# Nanobody mutations at a helix-and-loop surface of the ribonuclease P protein

Polar protein surfaces pose a chemical problem: a binder must displace water from them and replace the hydrogen bonds that are lost. The site examined here, on the ribonuclease P protein component from Candidatus Woykebacteria, mixed polar side chains and exposed backbone with several nonpolar groups. Nothing was measured in the laboratory; structures were predicted, and each effect was judged from the computed interface.

Target (possibly one domain of the protein): MLPKDKRLNLKREISRIKKFGRRIESPLFSLLILDSSENPTKIGTITSSKLGGAVERNKARRVLSNLVEKNYGQLPVGVKIVLIAKKMLLESNNEEINAQFNSVLSKIHRRY

Starting nanobody: QVQLVETGGGLVQPGGSLRLSCTASGFTGNNYALTWYRQAPGKQRELVAVILFSTNEINYTDSVRGRFTISRDNTKNMVYLQMNSLKPEDTAVYYCNVGQSTSWGQGTQVTVSS

Predicted starting complex, target first:
């Protein structure tokens, strides 16, 4: 799990990130990213009741938390990121999860 | 403990070229980005170029795209920034950073004299 200073307060920040952030989709999760120029880069995760009960939501939260922790050093500096679990995340193995995250990483660093 | 050393800065005329080098040590694995930033006096530090170590994907800020080239030499643990067609607005101290490190090097001064 990331240190507290690298975690978003979703209650306070999610509306602005949804409204002004860039959205990147994958089959396993959605990613929202907002340039903030604030350090350190902060990350939040959303696991909704659409995933199932507490067991499913806790599993999805652990999977996303591990993914974020592993890849923190590859994210841009000064951004706010939210990952939103999709049901297929719970049905995928680690290899597919990592492949999908790498695809999203490439899109995070691209600009139009 | 991450250590970052930037070299290769100098004074050049507009239209000139420089090659910056970054030696980054004190980390393990390949789940890191190496990013070049620059900071002009009185301005915030801004991103210039990035290379992802896991995929070797590269990206640039718009103001340098087509003029600057980031590259990596894995055998020497070095990352380079080739800067061509330099302009006075490229004048800044250039820094590299790896893995969201809070330890910054001293940077290397690039001055484009007009």
């Amino acid at each position: 799990m990331l240190p507290k200073d690298k975690r978003l307060n979703l209650k306070r920040e999610i509306s602005r990130i949804k409204k002004f952030g860039r959205r990147i989709e994958s089959p396993l999760f959605s990613l929202l990213i907002l340039d903030s120029s604030e350090n350190p880069t902060k990350i939040g995760t959303i696991t909704s009741s659409k995933l199932g009960g507490a067991v499913e939501r806790n599993k999805a939260r652990r999977v996303l938390s591990n993914l974020v922790e592993k890849n923190y050093g590859q994210l841009p500096v000064g951004v706010k990121i939210v990952l939103i679990a999709k049901k297929m995340l719970l049905e995928s193995n680690n290899e597919e999860i990592n492949a999908q995250f790498n695809s999203v990483l490439s899109k995070i660093h691209r600009r139009y | 403990q991450v250590q970052l050393v930037e070299t290769g800065g100098g004074l050049v005329q507009p239209g000139g070229s420089l090659r910056l080098s970054c030696t980054a040590s004190g980390f393990t694995g390949n789940n890191y980005a190496l990013t070049w930033y620059r900071q002009a006096p009185g301005k915030q530090r801004e991103l210039v170029a990035v290379i992802l170590f896991s995929t070797n994907e590269i990206n640039y800020t718009d103001s340098v795209r087509g003029r600057f080239t980031i590259s990596r030499d894995n055998t020497k643990n070095m990352v380079y920034l080739q800067m061509n067609s330099l302009k006075p607005e490229d004048t800044a101290v250039y820094y590299c950073n790896v893995g969201q490190s809070t330890s910054w090097g001293q940077g290397t001064q690039v001055t484009v004299s007009s």

Numbering is sequential along each chain and follows no antibody scheme. Each round placed two mutations in the current lead, initially the starting nanobody, and compared the variant with it.

## CDR1 and CDR2 along the target helices

Round 1 combined A33G in CDR1 with S54R in CDR2. A33 had formed a backbone-to-backbone hydrogen bond with target G73 and packed on Q74, to which S54 was hydrogen-bonded. The modelled interface deteriorated sharply, and no reliable binding arrangement emerged. Glycine may have loosened the loop, or arginine may have been too long for serine's place.

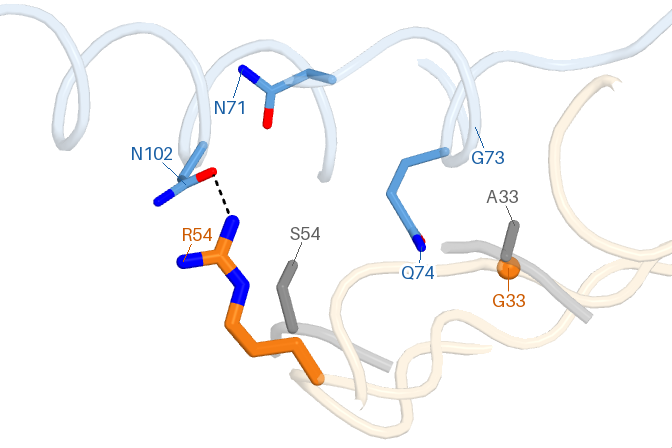
S54R and A33G near target N71, G73, Q74 and N102, with old side chains gray, new ones orange and target residues blue. Each close-up shows one of several predicted models, with close polar atoms joined by dashes; the text goes by what most predictions agree on, which may be fewer bonds.

Round 2 paired Y32F with L52Y. Y32 had only grazed target G73 and Q74, whereas L52 lay against L105 and H109. Predicted binding was much weaker. The variant could not be placed with confidence, possibly because tyrosine brought bulk and a hydroxyl to a largely nonpolar contact.

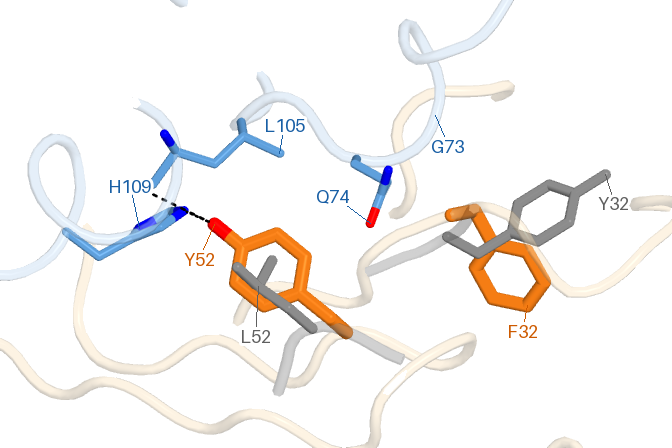
L52Y and Y32F with target G73, Q74, L105 and H109.

In round 3, N30T and F53A replaced residues that merely brushed target Q74. The modelled interface was essentially unchanged in quality, and the lead was kept. T30 made no lasting contact, the backbones of A53 and S54 bonded to Q74, and binder T55 met target N102. The F53 ring therefore seemed dispensable.

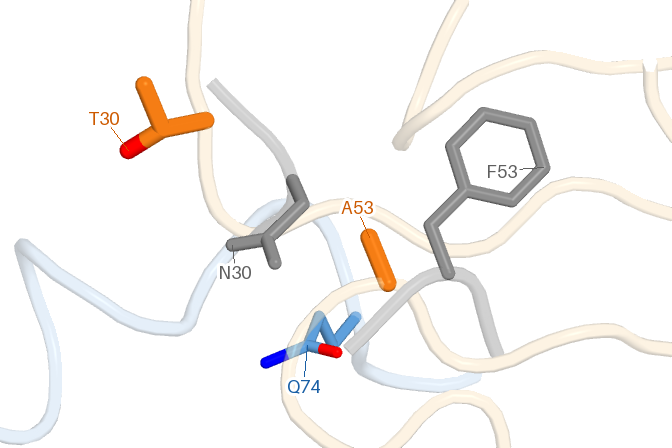
F53A and N30T beside target Q74.

Round 4 joined N31Q, at a residue packed on target K70, to L52Y at the L105/H109 contact. The variant was predicted to bind far more weakly and had no dependable pose. A second loss with L52Y cast suspicion on tyrosine, although it was never tested alone.

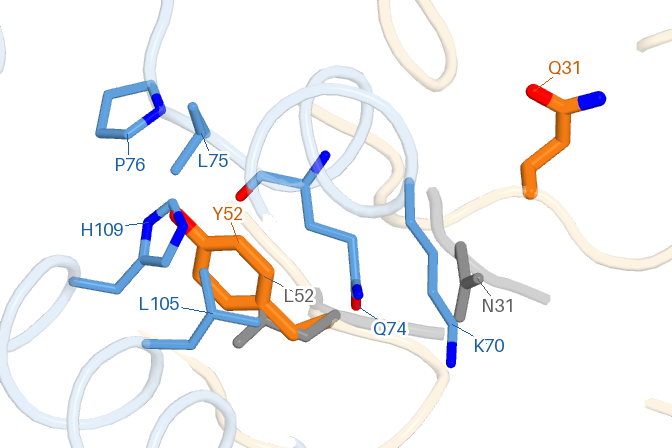
L52Y and N31Q, overlaid on the earlier pose, with target K70, Q74, L105 and H109.

Round 5 introduced V50T and L52N into CDR2, where both original residues packed on target H109 and L52 also reached L105. A large deterioration followed, leaving the modelled arrangement uncertain. Making both side chains polar probably weakened their nonpolar packing.

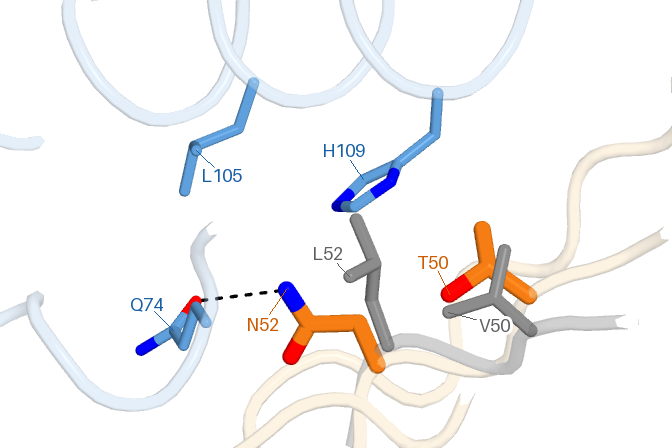
L52N and V50T near target Q74, L105 and H109.

Round 6 tested Y32F, at the edge of target G73 and Q74, with L52F at the L105/H109 contact. Predicted binding stayed about level, so neither was adopted. F32 packed on G73, and F52 spread across Q74, L105, S106 and H109. Binder N31 and N59 gained backbone partners in target K70 and S106, and W104 reached V77, without net benefit. This variant differed from that of round 2 only by the hydroxyl at position 52, implicating that group in the earlier loss.

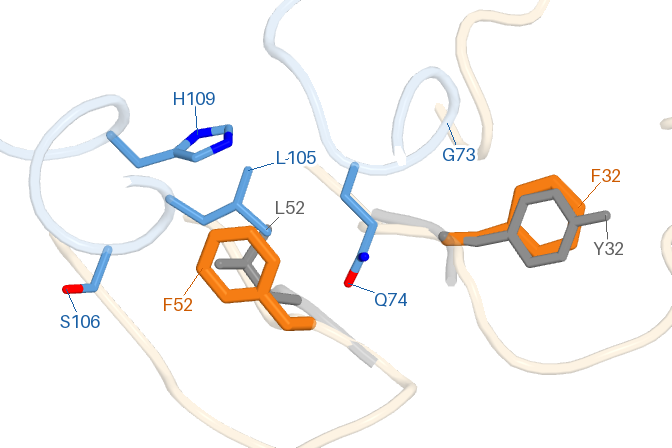
L52F and Y32F with target G73, Q74, L105, S106 and H109.

## The target's S106–H109 face and the CDR3 contact

Round 7 combined E57Y in CDR2 with T102P in CDR3. E57 had packed on and hydrogen-bonded to target S106; binder T102 had no steady contact. The modelled interface improved, and this variant became the current lead. Y57 lay across S106 and H109, while P102 remained out of contact. Binder Q100 exchanged a backbone partner, target P76, for Y72, and N59 stopped packing on H109. An aromatic ring may have covered the helix better than a charged carboxylate, but proline could also have helped by stiffening CDR3.

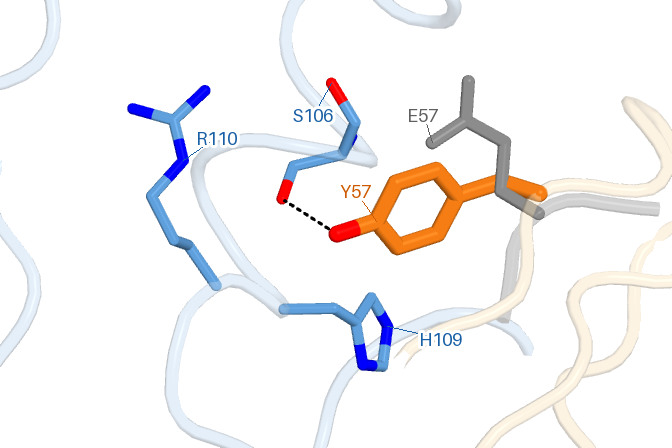
E57Y beside target S106, H109 and R110.

Round 8 applied V50I and N59Y to this lead, in which V50 lightly touched target H109 and N59 bonded to its backbone. Binding was predicted to be much weaker. I50 packed on H109, but Y59 only skimmed H109 and R111. The lost hydrogen bond or crowding by the larger residues could have been responsible.

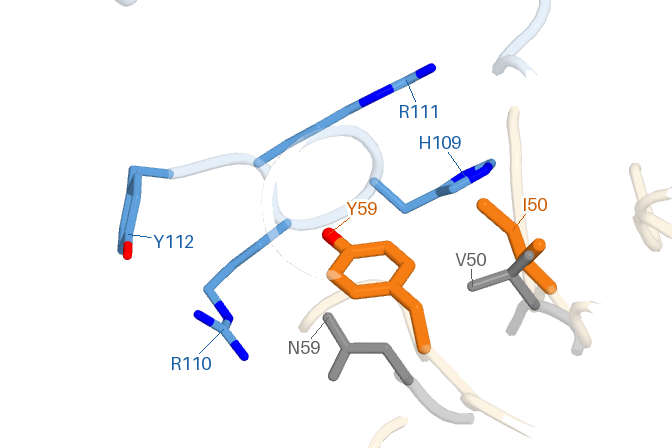
N59Y and V50I near target H109, R110, R111 and Y112.

Round 9 made Y57N and Q100M. Y57 had covered target S106 and H109. Q100 had packed on Y72 and V77 while hydrogen-bonding to T41 and the backbones of Y72 and L75. The modelled interface deteriorated severely, with no trustworthy pose. Methionine could not reproduce the amide's hydrogen bonds, and asparagine offered less surface than tyrosine, so either may have mattered.

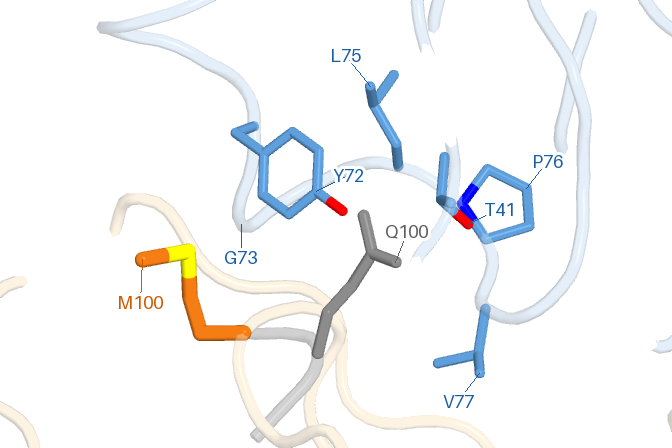
Q100M among target T41, Y72, G73, L75, P76 and V77.

## Around target K70, G73 and Q74

Round 10 brought N31G and Y32W to CDR1. N31 had rested on target K70 and Q74, and Y32 had skirted G73 and Q74. The variant was predicted to bind more weakly. G31 retained only faint contact, while W32 packed on G73. New hydrogen bonds, from the binder's S54 backbone to Q74 and from Q100 to the P76 backbone, apparently did not compensate.

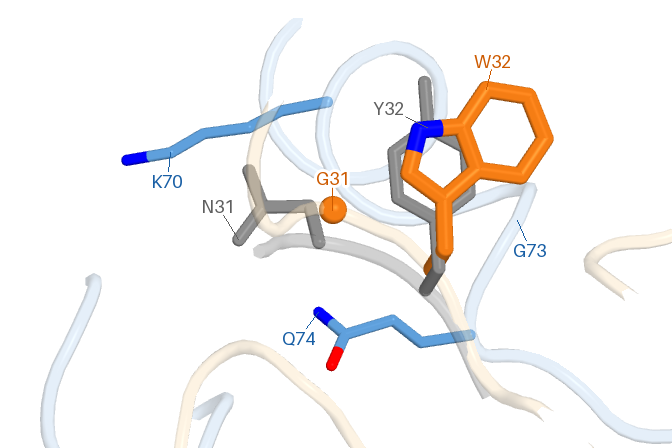
N31G and Y32W with target K70, G73 and Q74.

In round 11, N31D altered the same K70/Q74 contact, and V50Q replaced the valine at the margin of target H109. Predicted binding fell steeply, and no pose was well supported. Aspartate might have been expected to suit a lysine, but it lacks asparagine's hydrogen-bond donor. Its effect could not be separated from that of the longer, polar Q50.

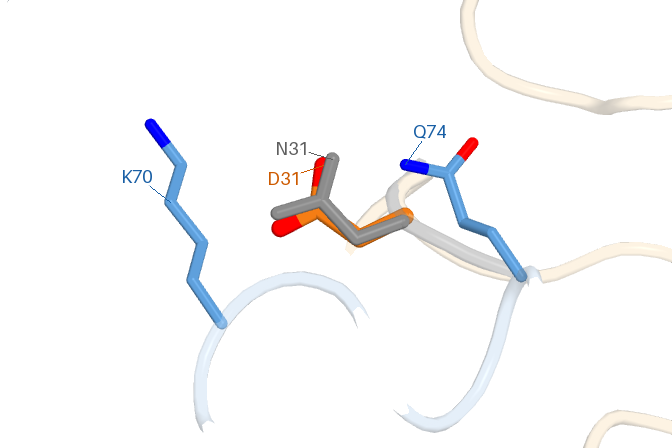
N31D, overlaid on the earlier pose, with target K70 and Q74.

Round 12 coupled N31T, again at K70 and Q74, with G99D in CDR3, where glycine just reached target G73. The modelled interface deteriorated greatly and lost any clear geometry. Threonine may have fitted poorly, or there may have been no room for a charged side chain near G73.

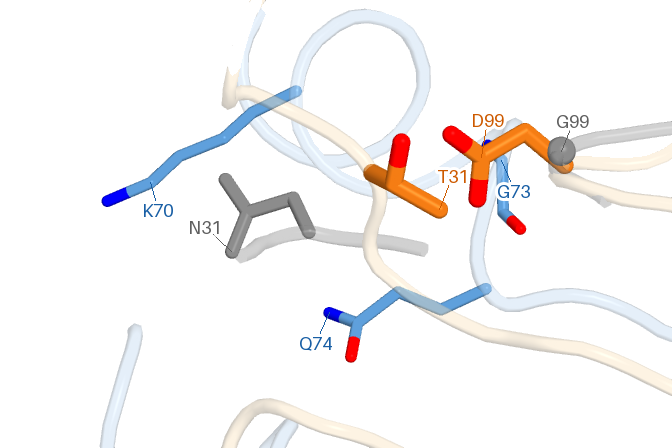
N31T and G99D, overlaid on the earlier pose, with target K70, G73 and Q74.

Round 13 combined Y32T, on the fringe of target G73 and Q74, with L52F against L105 and H109. Much weaker binding was predicted, with no settled placement. F52 had been tolerated in round 6, so threonine may have supported CDR1 poorly, or F52 may have been incompatible with the newer Y57.

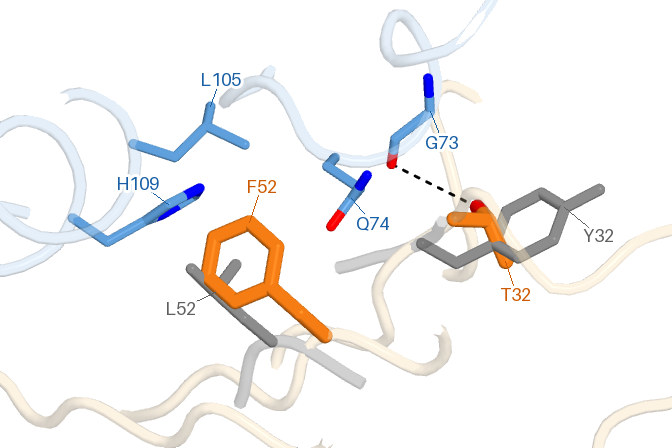
L52F and Y32T near target G73, Q74, L105 and H109.

Round 14 paired A33L, at the close contact with target G73 and Q74, with Y57N over S106 and H109. The modelled interface again deteriorated heavily, yielding no credible pose. Leucine could have obstructed the backbone hydrogen bond, although Y57N had now featured in two large losses.

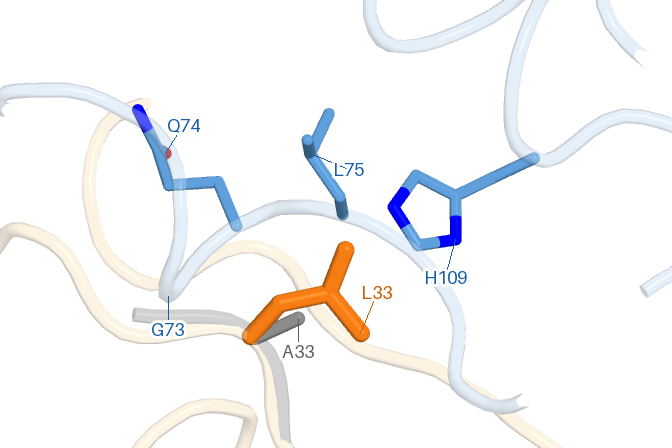
A33L, overlaid on the earlier pose, with target G73, Q74, L75 and H109.

## Margins of the interface

Round 15 tested N30K and N59D. N30 had scarcely touched target Q74, and N59 had bonded to the H109 backbone. Predicted binding weakened. K30 found no steady partner, D59 bonded to the R111 backbone instead, and the binder's S54 backbone engaged Q74. The original bond may have positioned CDR2 better, or the added lysine may have suited this basic target poorly.

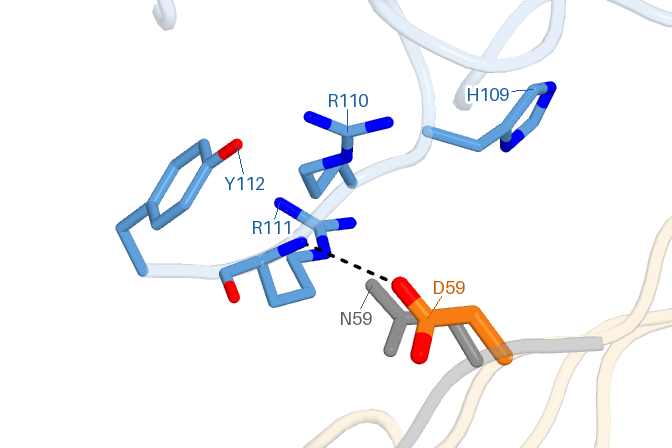
N59D beside target H109, R110, R111 and Y112.

Round 16 introduced V50N and G99H, at residues in slight contact with target H109 and G73, respectively. The variant was predicted to bind far more weakly, and its position was unresolved. Histidine may have crowded G73, while asparagine removed nonpolar character from position 50.

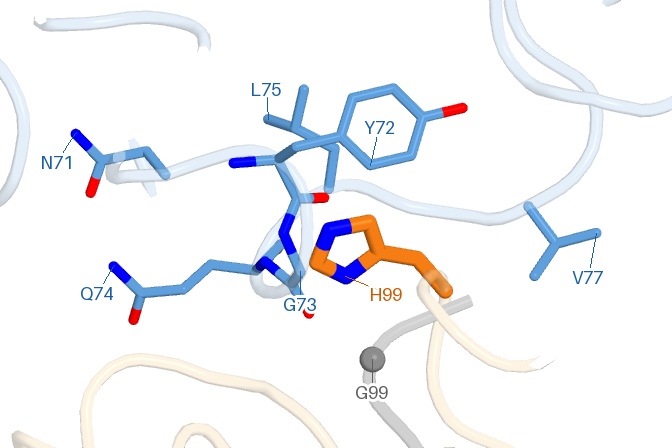
G99H, overlaid on the earlier pose, with target Y72, G73, Q74, L75 and V77.

Round 17 combined N59H, at the bond to the target H109 backbone, with G99S near G73. The modelled interface deteriorated substantially. Yet H59 packed on H109, R110 and Y112 and bonded to their backbones, S99 still grazed G73, and Q100 regained P76. These contacts did not explain the loss. Every replacement of G99 had accompanied a large decline, suggesting a need for glycine's size or flexibility.

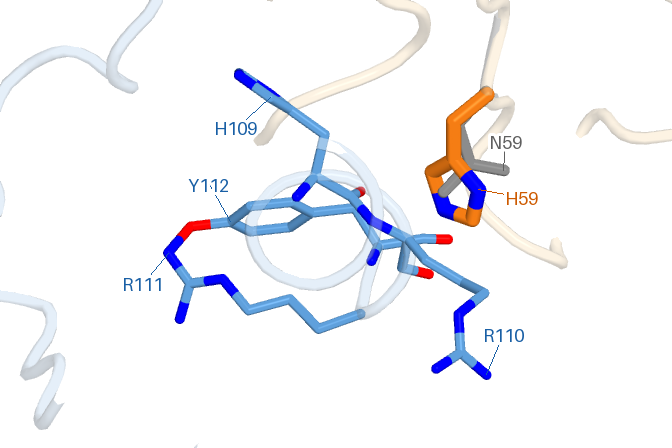
N59H with target H109, R110, R111 and Y112.

Round 18 made Y32I, bordering target G73 and Q74, and L52V, at L105 and H109. Predicted binding was little changed, and the lead stood. I32 remained peripheral, and V52 packed only on H109. Binder N31 and Q100 gained bonds to the K70 and P76 backbones, while N59 lost its bond to H109. Both mutated positions seemed able to accept a smaller hydrophobic residue.

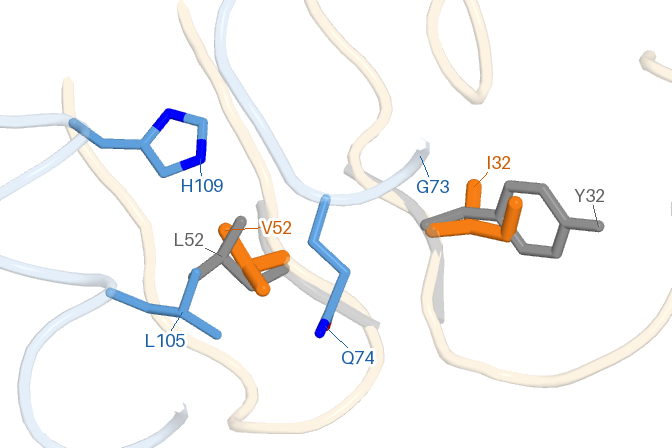
L52V and Y32I near target G73, Q74, L105 and H109.

Round 19 paired I58K in CDR2 with S101N in CDR3; neither original residue had steady target contact. The variant was predicted to bind much more tightly and became the current lead. The new residues also stayed out of contact, but N31 bonded to the target K70 backbone, Y32 packed on G73, and Q100 bonded to the P76 backbone. An indirect effect on loop shape was plausible. However, similar contacts had appeared without benefit earlier, so the cause remained uncertain.

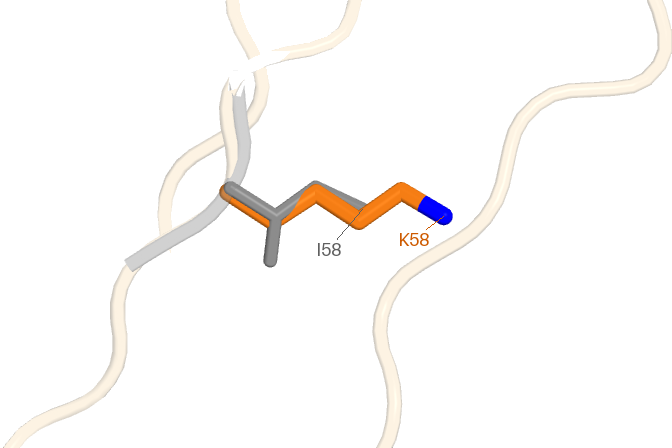
I58K, with no target residue close enough to be drawn.

## The assembled interface

The best design was the round 19 variant, carrying E57Y, I58K, S101N and T102P. Its interface was confidently modelled, and it was predicted to bind much more tightly than the starting nanobody.

Final nanobody: QVQLVETGGGLVQPGGSLRLSCTASGFTGNNYALTWYRQAPGKQRELVAVILFSTNYKNYTDSVRGRFTISRDNTKNMVYLQMNSLKPEDTAVYYCNVGQNPSWGQGTQVTVSS

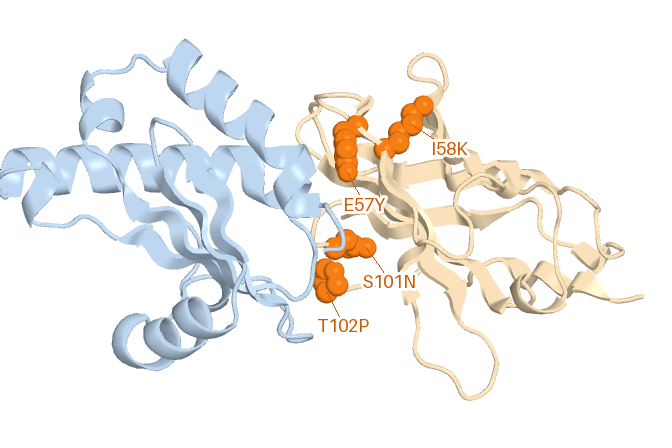
The final complex, with the target pale blue, the binder pale orange and side chains that differ from the start as orange spheres.

The predictions favored a polar grip on target K70–V77. Binder N31 bonded to the K70 backbone, Y32 packed on G73, and the small A33 paired its backbone with G73 while touching Q74. S54 hydrogen-bonded to Q74. The long amide of Q100 bonded to T41 and the L75 and P76 backbones while packing on Y72 and V77.

On the other helix, the predictions favored a nonpolar residue at binder position 52, facing target L105 and H109, and tyrosine at 57, against S106, with T55 touching N102. They also supported keeping V50, N59 and G99, and retaining K58, N101 and P102 despite their lack of direct contact.

Disfavored variants included those with polar residues at binder position 50 or 52, asparagine at 57, any side chain tried at 99, or replacements of N31, A33, S54 or Q100. Because mutations came in pairs, most of these individual preferences remained inferences. Additional contacts alone did not reliably improve the modelled interface.